The target here, an ASCH domain-containing protein from Eubacteriales, poses a problem of mixed chemistry. Its site is made largely of loops, where aromatic rings lie among charged side chains and backbone groups. A helical minibinder of 67 residues has to cover the greasy parts without leaving polar groups stranded, cut off from water and lacking a partner.

All structures and binding effects below come from computational prediction, and none is measured.

Target sequence: MKVLTIKQPYASLIIKGYKEYEFRTWETKYRGEFLIHAGQTVDRVALKKLSKDYNLEDMPTGVILGKVTLTDCVKITPEMAEKLEKKDNNIYWGFNGWEGYGFKLDNIVEFKDKTNVKGQLGFWNYEVEKNIEK

Starting binder: DDRHQAYGELLDYLYDLAQDKGVFTPRIVALLKELRHRIVHHSKDFAGIARLMQELMDEVARAIAAQ

In silico complex, binder last:
Amino acid sequence: MKVLTIKQPYASLIIKGYKEYEFRTWETKYRGEFLIHAGQTVDRVALKKLSKDYNLEDMPTGVILGKVTLTDCVKITPEMAEKLEKKDNNIYWGFNGWEGYGFKLDNIVEFKDKTNVKGQLGFWNYEVEKNIEK
Amino acid sequence: DDRHQAYGELLDYLYDLAQDKGVFTPRIVALLKELRHRIVHHSKDFAGIARLMQELMDEVARAIAAQ
């Protein structure tokens, strides 16, 4: 199954349903399910800002958190960036002049048991066993 | 072309590395912005992107080593 490694706290914000886009400098034609992997890297500045508004105390690293569905890949326009920042400036801050792609995410499933695994760049593959989804 | 995705992945990685190491010099910031612009809007200029990407990797490595 496809996996995307995302730095914290953004991986947790996605799986908890607060962040509906993942942002990348690369475009993808892939649509469908993928696993959210929380990488080892933590954005400490973002964590400090977001902890004021979001409960991020249980923020695991190096684990698969759950699955989502990639429903759209859109090039970020100034208008879209403005709308996102107005919706939640603490999640979507710093988009002024930023160029890239947003992966629209939906159908979030958070796993109860988190699988420890090393991350990789881009979409990578992980063999899903029967017990992972519980 | 898989090279667009590979360059985008590498740029995203180098941004995160520079942030984690605290080495956002004015030159590294300028290279990051120019590369993002080219990868998103001029993705088939692989020679130009490759040249700037090598320059960015060298600058990040130099800045980390200077710490």
């Amino acid at each position: 199954m496809k996996v995307l490694t995302i730095k914290q706290p953004y991986a947790s914000l996605i799986i908890k349903g607060y962040k509906e886009y993942e942002f990348r400098t690369w475009e993808t034609k892939y649509r469908g399910e993928f696993l959210i992997h929380a990488g080892q890297t933590v954005d400490r500045v973002a964590l400090k800002k977001l902890s004021k508004d979001y409960n991020l105390e249980d923020m695991p690293t190096g684990v698969i958190l759950g699955k989502v569905t990639l429903t759209d890949c859109v090039k970020i326009t100034p208008e879209m960036a403005e709308k996102l920042e107005k919706k939640d400036n603490n999640i979507y801050w710093g988009f002024n002049g930023w160029e890239g792609y947003g992966f629209k995410l939906d159908n979030i499933v958070e796993f109860k048991d988190k699988t420890n695994v090393k991350g990789q760049l881009g979409f990578w593959n992980y063999e899903v066993e029967k017990n992972i989804e519980k | 072309d898989d090279r667009h995705q590979a360059y985008g992945e590498l740029l995203d990685y180098l941004y995160d590395l520079a942030q984690d190491k605290g080495v956002f010099t004015p030159r590294i910031v300028a290279l990051l912005k120019e590369l993002r612009h080219r990868i998103v809007h001029h993705s088939k200029d692989f020679a130009g992107i490759a040249r700037l990407m090598q320059e960015l990797m060298d600058e990040v490595a130099r800045a980390i080593a200077a710490q």

Each variant edits the reference, meaning the best binder so far, and is compared with it.

## H42K

H42K improves predicted binding and becomes part of the reference. The histidine, in a binder loop, has no steady partner, whereas lysine forms a salt bridge with target E27. Reaching that glutamate probably explains the gain, which comes even though binder H4 loses contacts with target W26 and E27.

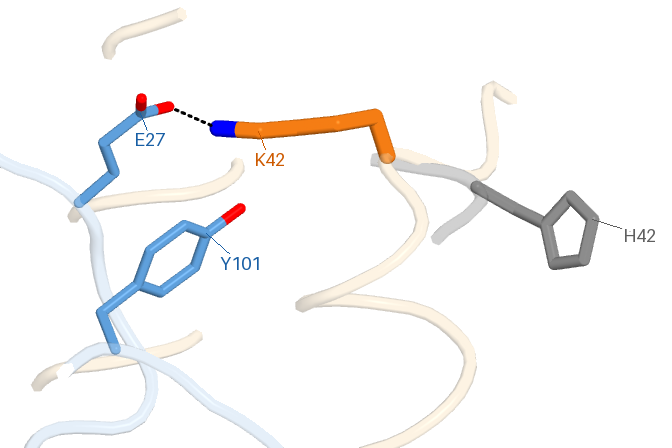
H42K near target E27 and Y101, with the old side chain gray, the new one orange and target residues blue. Only one of the repeated predictions is pictured each time, with dashes for its possible hydrogen bonds; the description keeps to bonds found in a majority of the models.

## E9T and D12N

With E9T and D12N in helix 1, the design ranks far lower. In the reference, binder E9 rests against target W26 and G122, while D12 hydrogen-bonds to target T25, its backbone and W26. The variant cannot be placed reliably, so disruption of that network is only a plausible explanation.

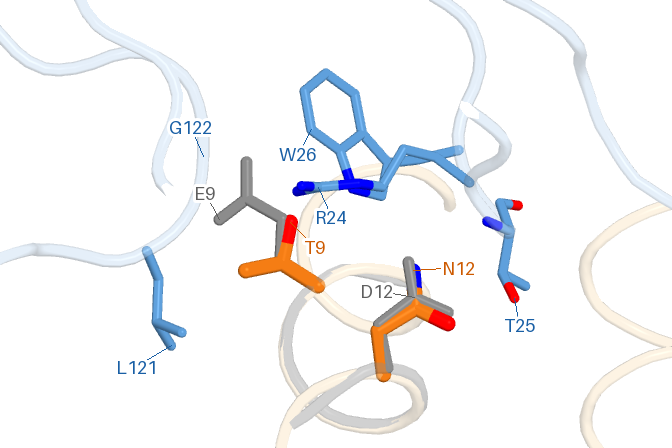
E9T and D12N laid onto the reference pose, near target T25, W26 and G122.

## Y13F and Y15L

The calculation disfavors Y13F with Y15L, both in helix 1. Phenylalanine keeps the contact with target L121, and leucine meets target F95 where the tyrosine only grazed target K7. Two hydroxyls and an aromatic ring are gone, but the contacts do not explain the loss.

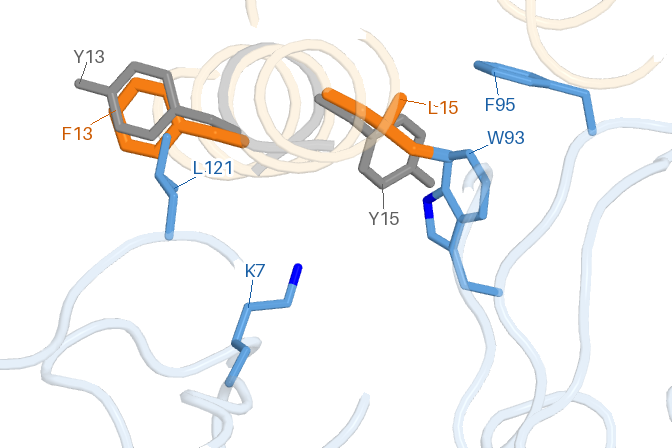
Y13F and Y15L with target K7, W93, F95 and L121.

## Q19F and K42H

Combining Q19F with the reversal K42H weakens the modelled interaction. On helix 1, position 19 trades a hydrogen bond to target K7 for packing against target D43 and V45. The loop loses its salt bridge to target E27, although binder H4 regains contacts there. Either lost polar link could be responsible.

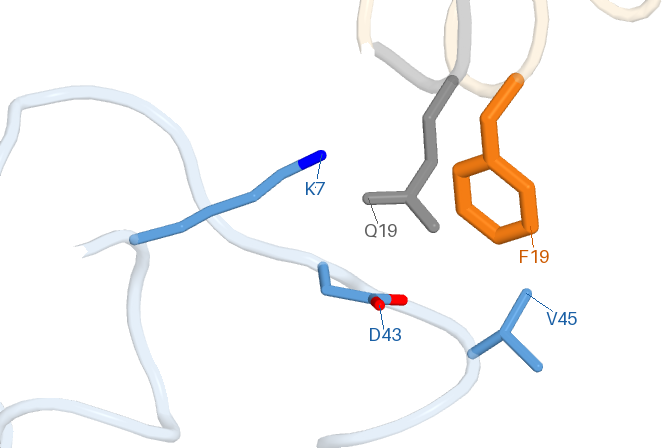
Q19F beside target K7, D43 and V45.

## A6R and R36A

A6R with R36A ranks higher, and both edits are carried forward. Position 6 on helix 1 has no steady target contact before or after. On helix 2, alanine gives up the arginine's packing against target W98 and E99 and its hydrogen bond to the E99 backbone. Meanwhile, binder Y15 settles against target N96 and W98, and binder L11 against target T25. Removing bulk may let helix 1 fit better, though neither edit is tested alone.

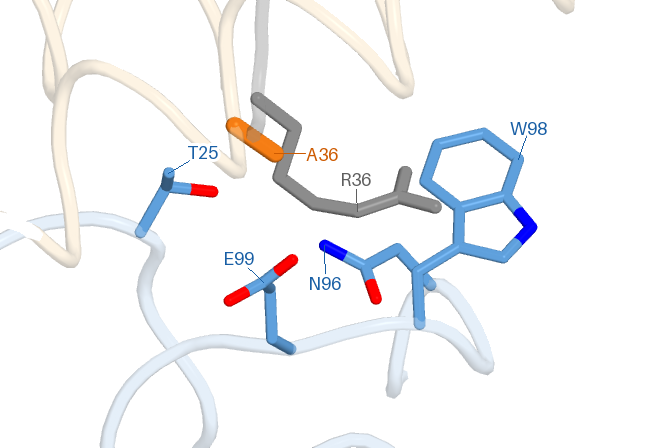
R36A with target T25, N96, W98 and E99.

## Q5E and Y13H

Q5E and Y13H, both in helix 1, bring a predicted loss. Position 5 still touches target W26 and position 13 still touches target L121, while binder D20 loses contact with target T41. Histidine may be a poorer partner for the greasy leucine, but the contacts leave the cause open.

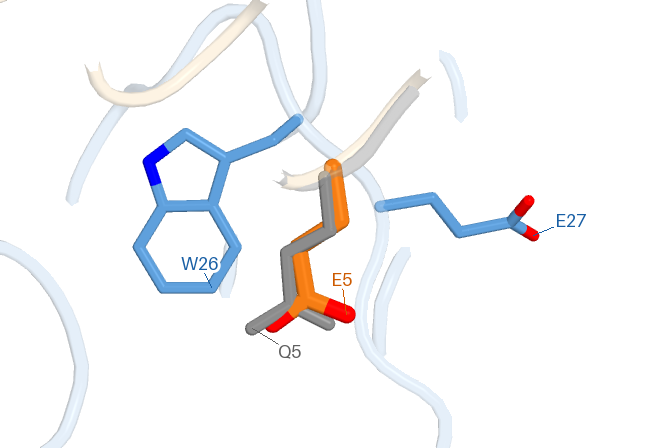
Q5E next to target W26 and E27.

## H4Y and E9L

The helix 1 edits H4Y and E9L leave predicted binding essentially unchanged, so the reference stands. Position 4 goes from brushing target W26 to having no steady partner. Leucine keeps the contact with target W26 but loses G122, and binder D20 gains a salt bridge with target K7. These changes may be minor or may cancel.

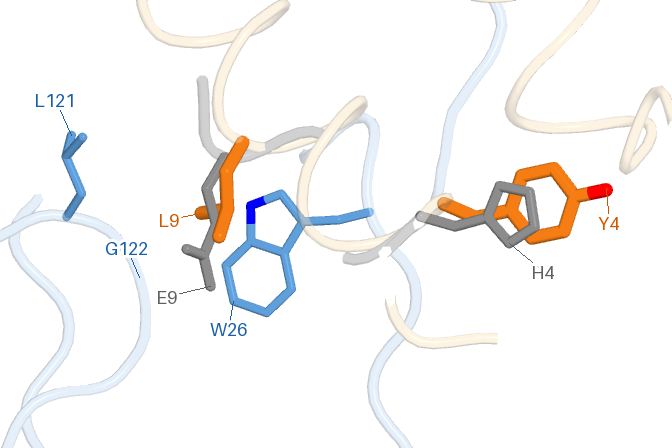
H4Y and E9L with target W26, L121 and G122.

## Q5E and E9I

The modelled interaction gets stronger with Q5E and E9I, and this variant becomes the reference. Position 5 stays against target W26. Isoleucine at 9 keeps the glutamate's contacts with target W26 and G122 and adds L121. A branched hydrocarbon plausibly suits this nonpolar patch, and the earlier leucine covered less of it. Still, the gain belongs to the pair of edits.

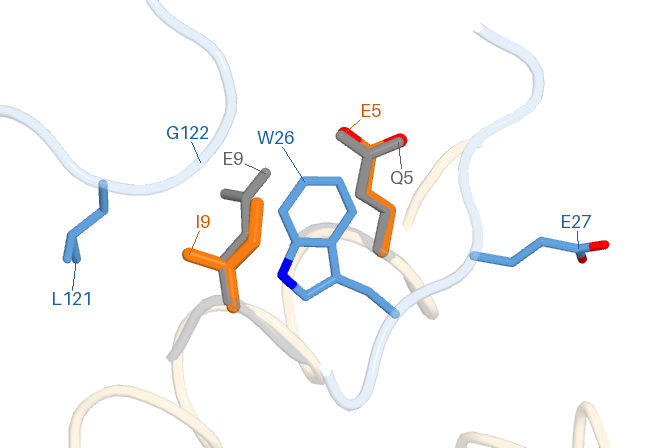
Q5E and E9I with target W26, E27, L121 and G122.

## D12L and K33R

D12L with K33R sharply reduces predicted binding. In the reference, binder D12 hydrogen-bonds to target T25 and W26, and K33 on helix 2 lies against target W98. No dependable binding geometry emerges for the variant. Leucine's side chain cannot form hydrogen bonds, which makes it a likelier culprit than the conservative arginine edit.

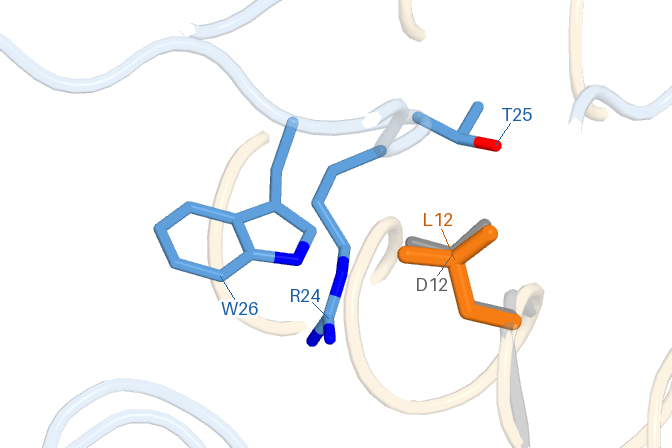
D12L superimposed on the reference pose, beside target R24, T25 and W26.

## D12H and K42Q

The calculation strongly disfavors D12H with K42Q. Histidine still touches target R24, and its backbone bonds to target T25, but the aspartate's side-chain hydrogen bonds are gone. Glutamine only skims target E27, which lysine held in a salt bridge. Three different replacements of binder D12 now accompany large predicted losses, suggesting that a small carboxylate fits here, although each comes with a second edit.

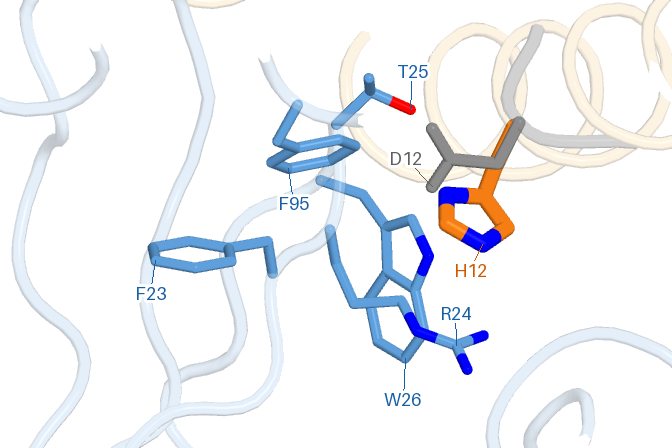
D12H among target F23, R24, T25, W26 and F95.

## E5D and L11Q

E5D plus L11Q, both in helix 1, ranks lower. Aspartate stays on target W26 and gains a hydrogen bond to the backbone of target E27, but sits near that residue's negative charge. Glutamine keeps leucine's contact with target T25 and adds a hydrogen bond. Repulsion, or the cost of stripping water from polar groups, may outweigh the new bonds.

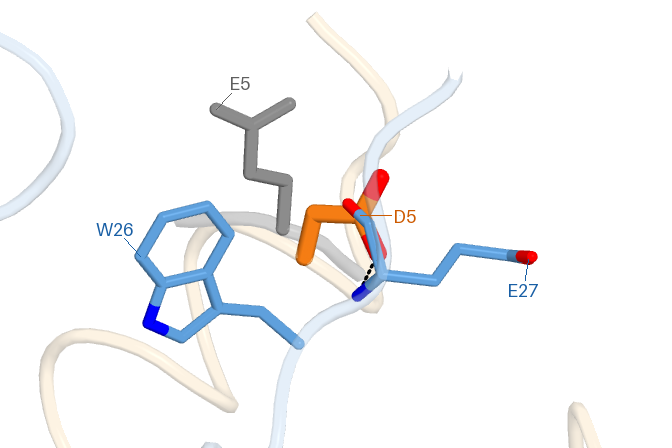
E5D beside target W26 and E27.

## I9R

On its own, I9R causes a large predicted loss. Arginine still reaches target W26 and G122 but lacks isoleucine's contact with target L121. The earlier glutamate touched the same two residues, so the missing contact may be only part of the story: a long, positively charged side chain probably fits this nonpolar patch poorly.

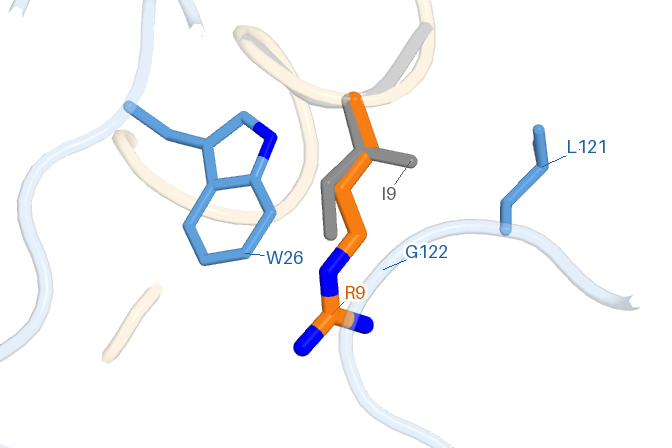
I9R with target W26, L121 and G122.

## G8A and L32M

G8A and L32M make the modelled interaction much weaker. Methionine on helix 2 touches target W98, as leucine did. On helix 1, alanine presses against target T25 and W26, which glycine only brushed. Binder L11 loses its contact with target T25, and binder D12 its hydrogen bond to target W26. The added methyl may be wedging the helix away, though methionine could contribute.

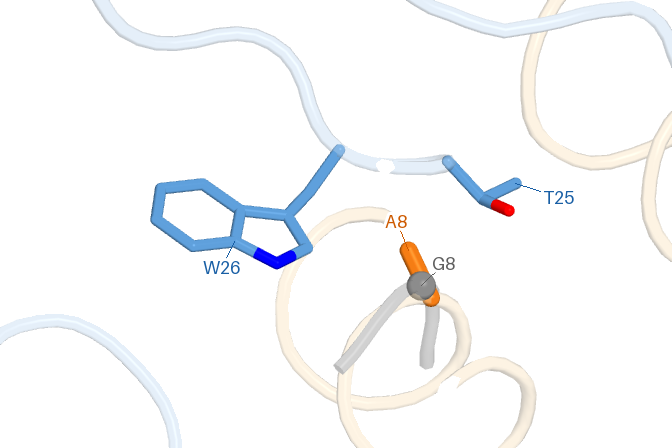
G8A against target T25 and W26.

## L32F

L32F ranks about level with the reference and is not kept. Phenylalanine takes over leucine's contact with target W98, and binder V29 now touches that ring too. There seems to be room for a larger hydrophobic group, with no clear reward for it.

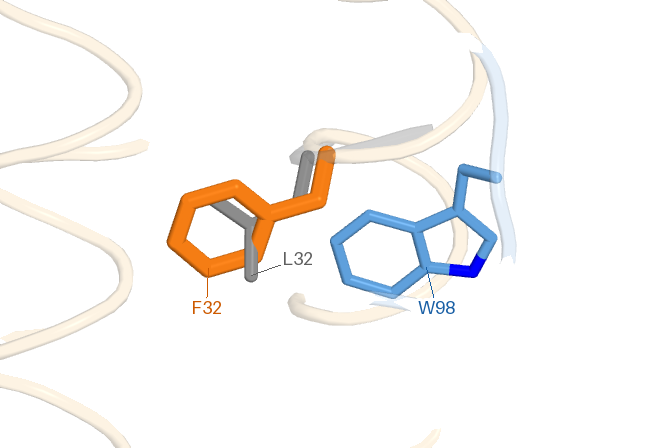
L32F beside target W98.

## H4L and E5D

Predicted binding is reduced by H4L with E5D. Leucine loses the histidine's faint contact with target W26. Aspartate again bonds to the backbone of target E27, this time giving up the packing on W26. Both variants carrying E5D rank lower, hinting that the longer glutamate suits this spot on helix 1 better.

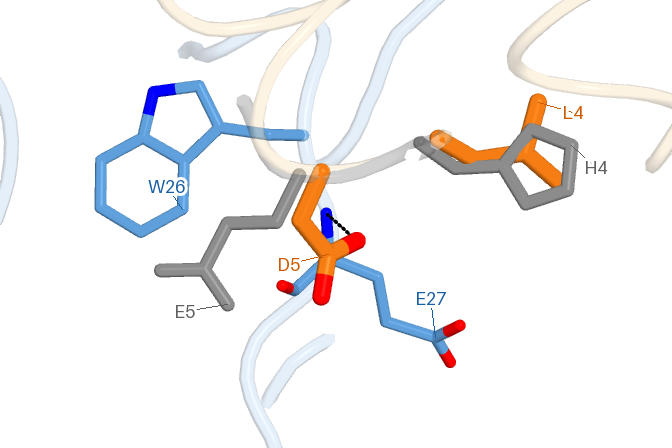
H4L and E5D with target W26 and E27.

## K42H

K42H alone makes no appreciable difference to predicted binding, and lysine stays. Histidine now hydrogen-bonds to target E27 in place of the salt bridge, while binder D16 loses its salt bridge to target K7. In the starting design this histidine had no steady partner, so engaging E27 may matter more than carrying a charge.

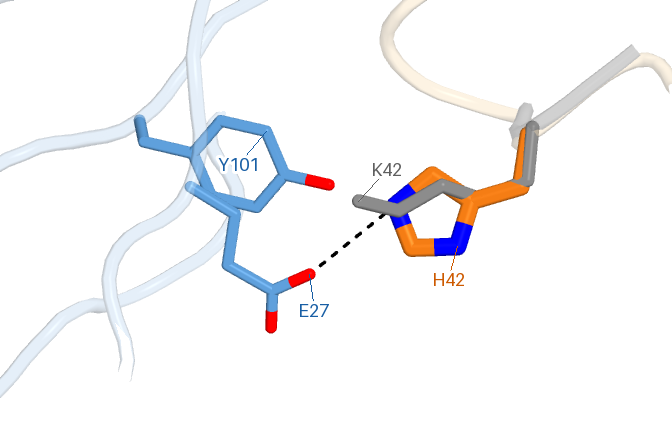
K42H near target E27 and Y101.

## What this target wants

The best design carries Q5E, A6R, E9I, R36A and H42K, and its predicted binding is far better than the starting binder's.

Final sequence: DDRHERYGILLDYLYDLAQDKGVFTPRIVALLKELAHRIVHKSKDFAGIARLMQELMDEVARAIAAQ

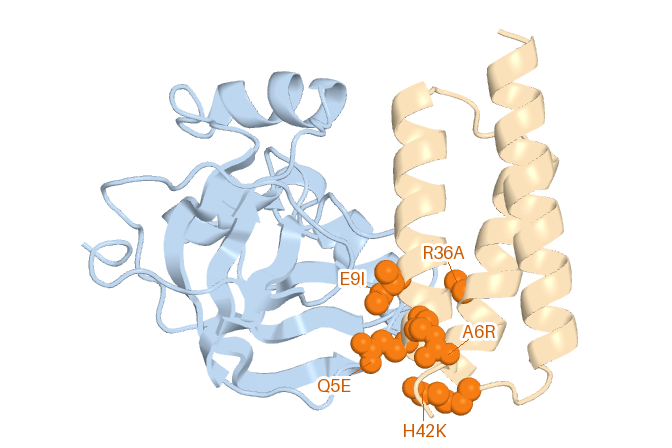
The final complex, with the target pale blue, the binder pale orange and side chains that differ from the start as orange spheres.

The predictions favor a binder whose helix 1 lies snugly against target T25 and W26. That appears to call for aspartate at 12 to make hydrogen bonds, glycine at 8 to leave room, and isoleucine at 9 to span target W26, L121 and G122. Binder E5, L11, Y13 and Y15 supply the surrounding packing, and binder D16 and Q19 offer polar partners to target K7.

On helix 2, leucine or phenylalanine at 32 covers target W98, binder H37 and H41 hydrogen-bond to target E99, and binder V40 sits against target K75 and E99 through Y101. The calculation also favors alanine at 36, at least alongside A6R, and a loop residue at 42 that reaches target E27.

The clearest thing to avoid is arginine at 9. Paired edits also argue against replacing binder D12, enlarging G8 or shortening E5, and they show that an extra contact or hydrogen bond need not improve predicted binding.